Client: The target is a PadR family transcriptional regulator from Alphaproteobacteria.

Target sequence: MGQATPYELKAQADEGVGHFWSFSRAILYKEPARLEKLGLLHASQEQTGRRRINYAITKKGRQALSDWLNDPVDSETEIRDLGLLKLFFAASGSLAALNHLIQGKITAHSERLANYQAIKQTIKPEGDALYSLAALEMGLRFEAMSVAFWTDMAKRKIKLPD

Starting minibinder: SRRRHRRLVERLVAQIQELYPGMTEQEVADLRAEAENQTDAELEAEIAIAQGGDSELSSLSPEAAYPLAMYN

Backbone model:
Amino acid sequence: MGQATPYELKAQADEGVGHFWSFSRAILYKEPARLEKLGLLHASQEQTGRRRINYAITKKGRQALSDWLNDPVDSETEIRDLGLLKLFFAASGSLAALNHLIQGKITAHSERLANYQAIKQTIKPEGDALYSLAALEMGLRFEAMSVAFWTDMAKRKIKLPD
Amino acid sequence: SRRRHRRLVERLVAQIQELYPGMTEQEVADLRAEAENQTDAELEAEIAIAQGGDSELSSLSPEAAYPLAMYN
């Protein structure tokens, strides 16, 4: 559909892109109006019912999106993993704290992996969804690798000498 | 505190309704439930975004590209 409300936009993010790009809820409600002021979206208001504002992309908006997609990605990927940071400093903590960290990370990544697997099964692998599935596959690989890593850490006997 | 948290939740809900009037009672309830699960710091950040002025960036951000792509 070429028209949607900010509420629908947020709901769709929660089912897809929100898994790898965190959007503020406030910005998703705020941004469409700004884009309309710039001529990149066209706003229309329903004449009956709740008289909601719906947005659709303009020709200028399609050009701006195309230009953005053509820009090279020149930023480095940043990983900010608190669990890994605590693992790095684990010599300053107790073995019990380390074990709790490891088990928590296994649980968290296993839950996300199961979530992503379930989402994948709801997506028909054709058309535009192929790009969404490609992004989801990266998430599946990351969570599976993370489970494997933290499971291996649980099997290692990393502790101070007696 | 619980009282401060509730005030932040209701402030954010009010700000979002101002940004997009015409939300259904269910949509407002969903928004409130989601906000109640956020920390005070997260709520404060969301409120600041809702109250802030428009972006003056010359190029698109991911936050602009997403609605453009979804409305296409």

Consultant: All structures and outcomes here are computed rather than measured, so real binding may differ.

Client: Rate the binder mutations Glu27 to Tyr and Tyr71 to Lys: positive, negative or null for affinity?

Consultant: Strongly negative, by prediction, so the starting design remains our baseline. Glu27 forms a salt bridge with target Arg52, while Tyr71 nestles among target Leu9, Pro32, Leu41 and Tyr55. Lysine probably suits that greasy patch poorly, but the variant has no reliable pose, and either mutation could be responsible.

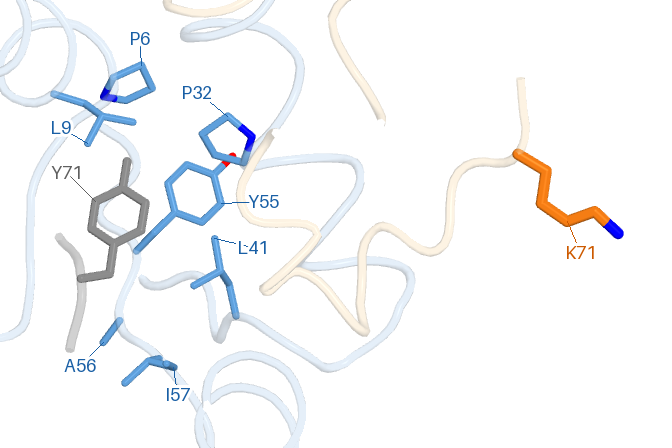
Tyr71 to Lys overlaid near target Leu9, Pro32 and Tyr55, with the old side chain gray, the new orange and target residues blue. Here and below, any dashes link polar atoms that lie close in one sampled model; the description keeps to bonds found in a majority of the models.

Client: Do Leu60 to Gln and Leu68 to Met make the binder stick better?

Consultant: No, predicted binding worsens. Leu60 rests on target Ala64 and Trp68; Leu68 sits among target Leu35, Leu40, Leu41, Ile57 and Leu65. The new contacts are uncertain, but polar glutamine and flexible methionine may fit these hydrophobic surfaces less well.

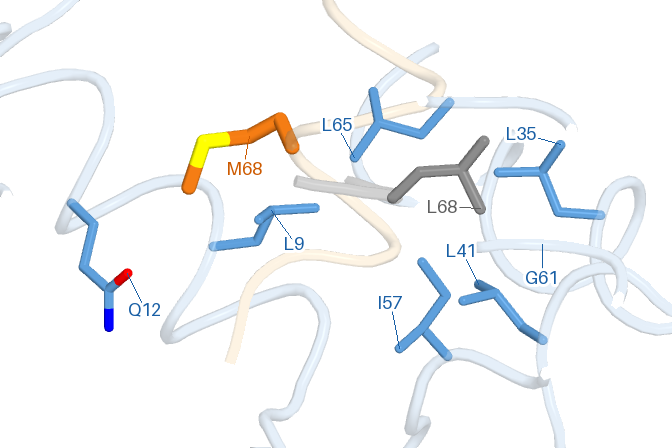
Leu68 to Met overlaid near target Leu35, Leu41 and Leu65.

Client: What do Ile49 to Gln and Asn72 to Tyr do to affinity?

Consultant: They are predicted to lower it. Ile49 covers target Ala26 and Ile27, and the terminal Asn72 meets target Ile57 and Arg62. Without a dependable pose, I can only suspect lost hydrophobic packing or crowding at the tail.

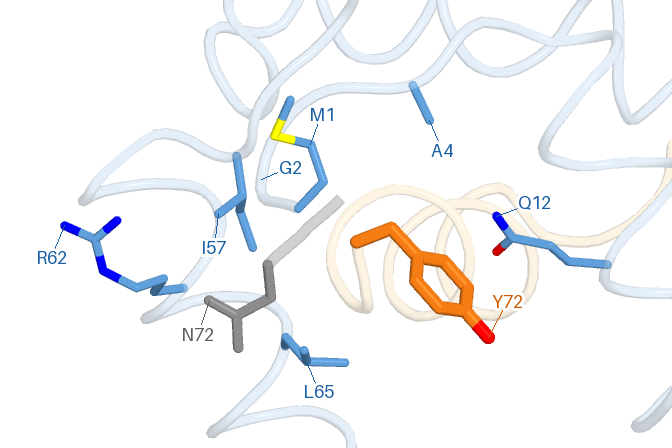
Asn72 to Tyr overlaid near target Ile57 and Arg62.

Client: Quick check on Asp54 to Lys with Leu68 to Tyr: gain, loss or wash?

Consultant: A predicted loss. Asp54, in a loop, pairs with target Lys37 beside Arg34, where lysine could be repelled. Tyrosine may also overfill Leu68's pocket, though neither new side chain is reliably placed.

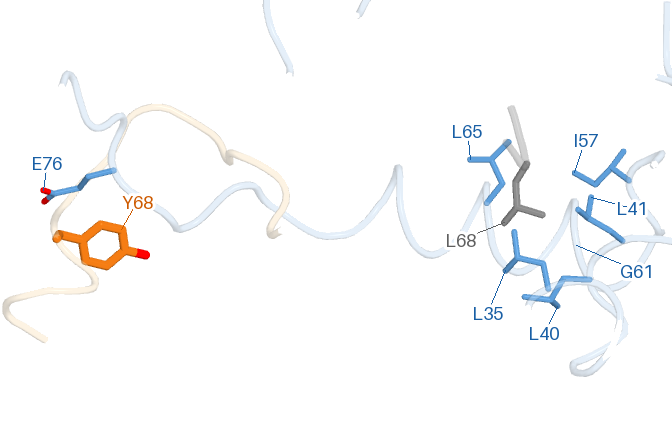
Leu68 to Tyr overlaid near target Leu35, Leu40 and Ile57.

Client: How does Glu27 to Ala with Asp30 to Met rank against the baseline?

Consultant: Below it in predicted binding. Both original residues contact target Tyr7 from the binder's second helix, Asp30 through a hydrogen bond. Removing both carboxylates plausibly loosens this polar patch; the new arrangement is unresolved.

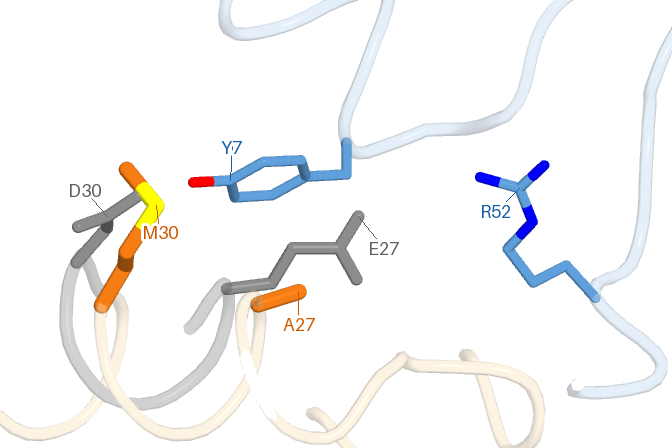
Glu27 to Ala and Asp30 to Met beside target Tyr7 and Arg52.

Client: Do Glu34 to Lys and Leu68 to Tyr favor binding or disfavor it?

Consultant: They strongly disfavor it in the prediction, leaving no trustworthy pose. Glu34 forms salt bridges with target Lys10 and Arg25. This fares worse than the earlier round carrying the same tyrosine, hinting that charge reversal costs more at binder position 34 than at 54.

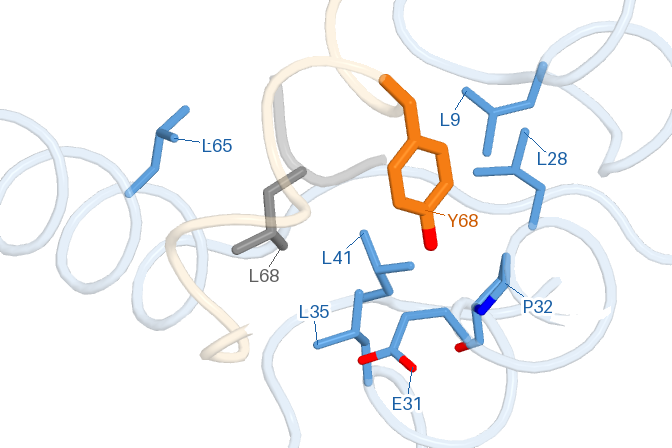
Leu68 to Tyr overlaid near target Pro32, Leu35 and Leu41.

Client: Rate Glu27 to Ser with Ser55 to Gln: positive, negative or null?

Consultant: Negative, as modelled. Serine may be too short to reproduce Glu27's contacts around target Tyr7, while Ser55 only grazes target Arg34. The variant's geometry is too uncertain to settle the cause.

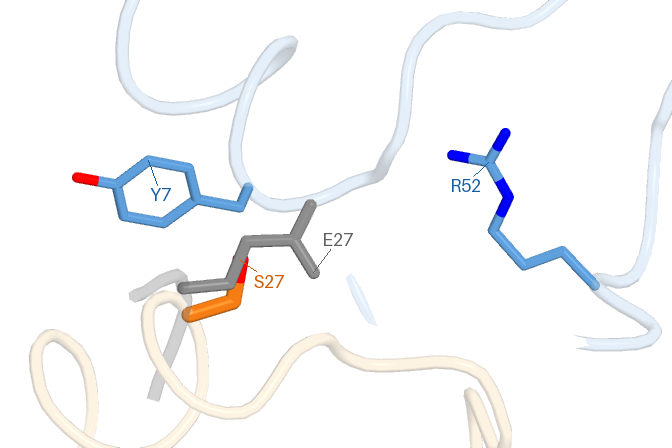
Glu27 to Ser beside target Tyr7 and Arg52.

Client: Do Ala35 to Lys and Asp54 to Phe make it stick better?

Consultant: No, weaker binding is expected. Ala35 lies near target Arg25, and Asp54 pairs with target Lys37. No clear pose emerges, but both mutations make the binder more positive beside positive target residues, which probably hurts.

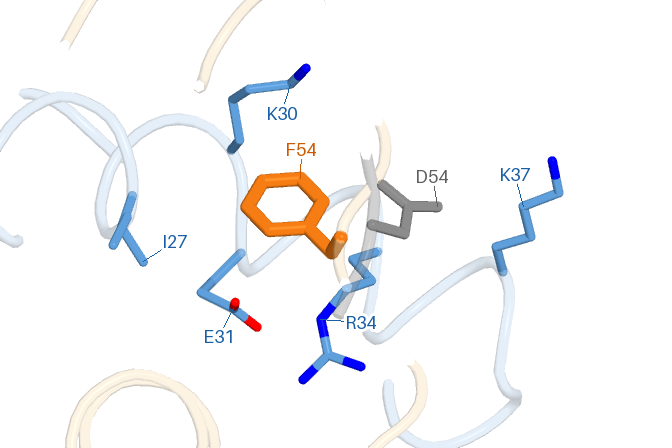
Asp54 to Phe beside target Arg34 and Lys37.

Client: What do Tyr20 to Pro and Ala69 to Ser do to affinity?

Consultant: Computed affinity falls. Tyr20 lies against target Thr5, Pro6 and Tyr29 and hydrogen-bonds to the backbone of target Ile53; Ala69 touches target Leu65. The new contacts are unknown, but proline offers neither tyrosine's aromatic ring nor its hydroxyl.

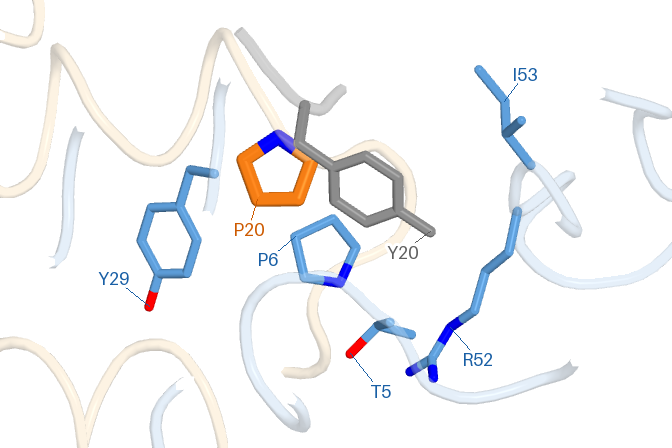
Tyr20 to Pro beside target Pro6, Tyr29 and Ile53.

Client: Glu27 to Ala with Asp54 to Gly: gain, loss or wash?

Consultant: A modelled loss, with no convincing pose. Trimming both acidic side chains presumably sacrifices packing on target Tyr7 and Arg34, along with some charge attraction.

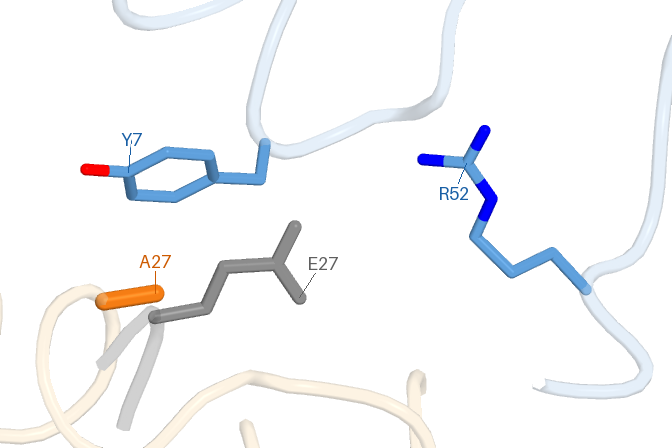
Glu27 to Ala beside target Tyr7 and Arg52.

Client: Where does Asp54 to Glu with Ala69 to Ser rank?

Consultant: About level with the baseline in predicted binding, so neither is kept. Glu54 preserves the salt bridge to target Lys37, while Ser69 only skims target Leu65. Serine being tolerated here suggests that proline was the problem in the Tyr20 round.

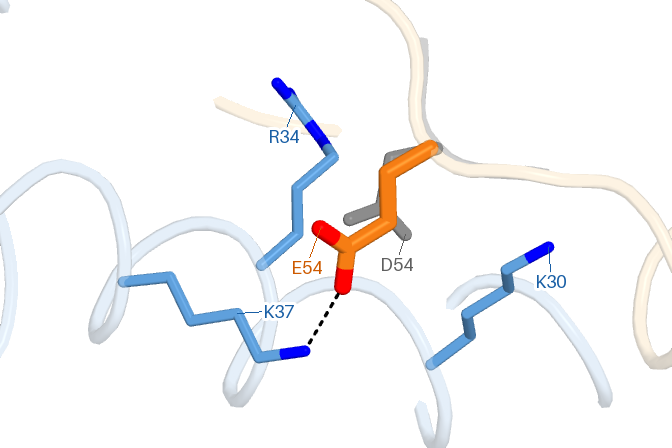
Asp54 to Glu beside target Arg34 and Lys37.

Client: Do Ser55 to Gly and Leu68 to Asn favor binding or disfavor it?

Consultant: They are predicted to disfavor it heavily. Ser55 has little contact to lose, whereas asparagine would bring a polar amide into Leu68's hydrophobic pocket. That seems the likelier cause, although the pose is uncertain and glycine could loosen the loop.

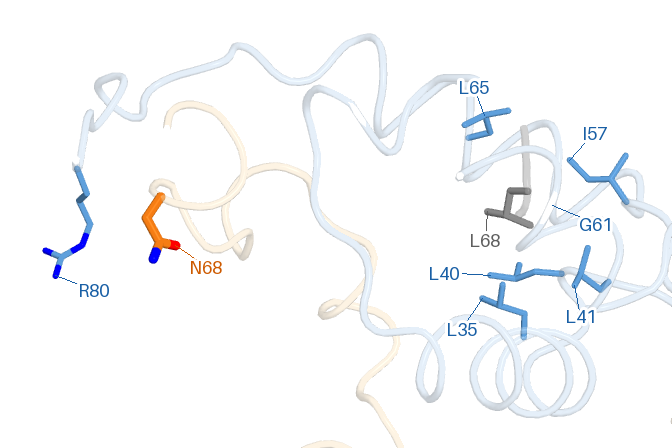
Leu68 to Asn overlaid near target Leu35, Leu41 and Ile57.

Client: Rate Glu46 to His with Gly52 to Glu: positive, negative or null?

Consultant: Strongly negative, by prediction. From the third helix, Glu46 hydrogen-bonds to target Ser24 and the backbone of target Arg25 and Ala26; Gly52's backbone bonds to target Lys30. Histidine may break that network, and glutamate may strain the loop, but no firm pose confirms either.

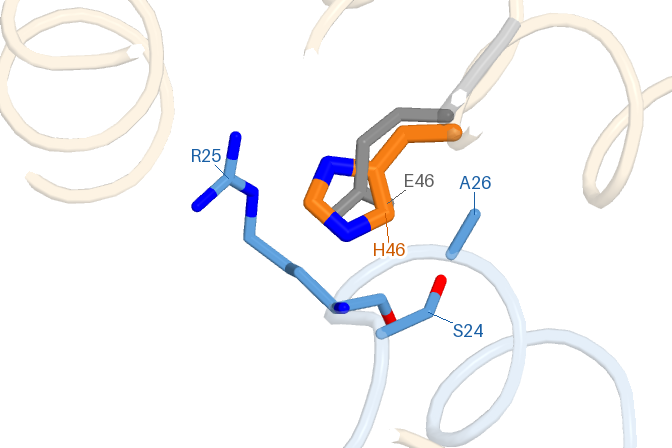
Glu46 to His overlaid near target Ser24, Arg25 and Ala26.

Client: Do Leu12 to Phe and Leu68 to Lys make it stick better?

Consultant: No, modelled binding worsens. Leu12 only brushes target Arg25, while Leu68 is surrounded by hydrophobic target residues. Burying a charge there is probably costly, though the variant cannot be placed reliably.

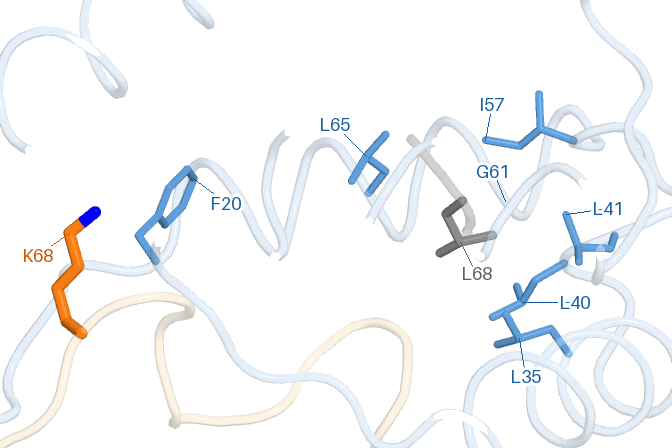
Leu68 to Lys overlaid near target Leu35, Leu41 and Leu65.

Client: What do Ile16 to Leu and Ala69 to Arg do to affinity?

Consultant: They raise predicted affinity, and both enter the baseline. In the first helix, Leu16 keeps the contacts with target Ala26 and Tyr29 and adds target Arg25, perhaps because its different branching fits better. Arg69 makes only glancing contact with target Leu65, and binder Glu27 now lies near the like-charged target Glu8. Neither mutation can take sole credit.

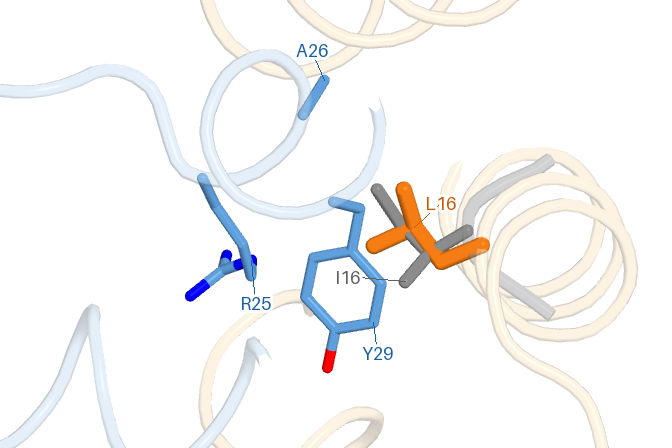
Ile16 to Leu beside target Arg25, Ala26 and Tyr29.

Client: Thr24 to Glu with Ala35 to Leu: gain, loss or wash?

Consultant: A large predicted gain, and both are carried forward. Like their predecessors, loop residue Glu24 leans on target Arg50 and Leu35 hardly reaches target Arg25, so these contacts don't explain it.

Nearby, binder Glu27 gains a hydrogen bond to target Thr5, and binder Leu31 meets target Tyr7. Target Arg52 loses both its salt bridge with Glu27 and its hydrogen bond to binder Gly22's backbone. The second helix may be settling differently, and that salt bridge appears dispensable.

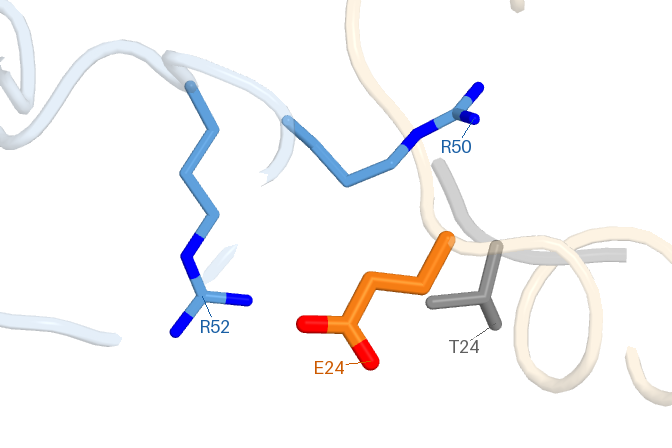
Thr24 to Glu beside target Arg50 and Arg52.

Client: How does Ala64 to Ser with Tyr71 to Arg rank against the baseline?

Consultant: Far below it in predicted binding, so both are dropped. In the fourth helix, binder Ala64 touches target Leu35, while Tyr71 fills its hydrophobic site and hydrogen-bonds to target Ala4's backbone. The new pose is unreliable, but both rounds placing a positive charge at 71 fare badly, suggesting that the ring matters.

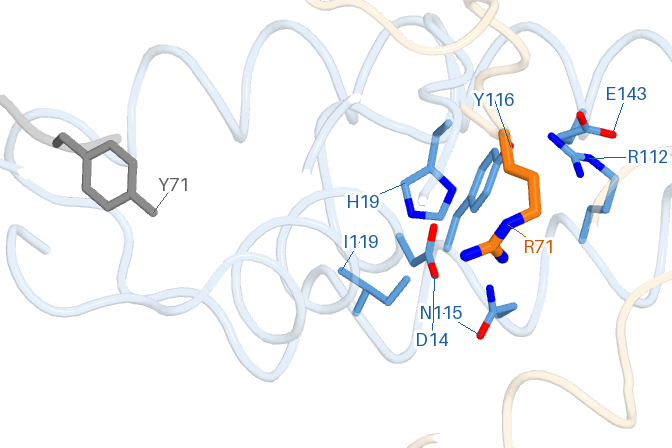
Tyr71 to Arg overlaid on the baseline pose, with target Asp14, His19 and Tyr116 drawn.

Client: Which design comes out best overall?

Consultant: The one carrying Ile16 to Leu, Thr24 to Glu, Ala35 to Leu and Ala69 to Arg, predicted to bind far better than the start. Its interface is confidently modelled and includes a salt bridge from Arg69 to target Asp128.

Its sequence: SRRRHRRLVERLVAQLQELYPGMEEQEVADLRAELENQTDAELEAEIAIAQGGDSELSSLSPEAAYPLRMYN

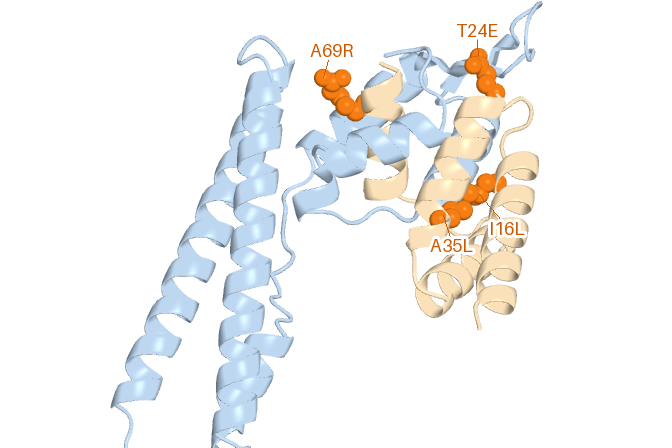
The final complex, with the target pale blue, the binder pale orange and mutated side chains as orange spheres.

Client: What does this target want from a binder?

Consultant: The predictions favor leucine at binder position 68 and tyrosine at 71 for the hydrophobic surface around target Leu41 and Ile57. They also favor binder Leu16 and Tyr20 against target Tyr29, and hydrophobic side chains at binder positions 49 and 60. Binder Tyr66 packs extensively too, but is untested.

Acidic side chains suit the polar patches: binder Glu24 by target Arg50, Glu27 by target Thr5, Glu34 by target Arg25, Glu46 by target Ser24, and Asp54 or Glu54 by target Arg34 and Lys37. Binder Leu35 and Arg69 are worth keeping with their partner mutations.

The predictions argue against polar, charged or bulkier replacements for Leu68, positive charge at binder positions 34, 54 or 71, proline at 20, and trimming Glu27. Because every round pairs two mutations, each single-position preference remains an inference.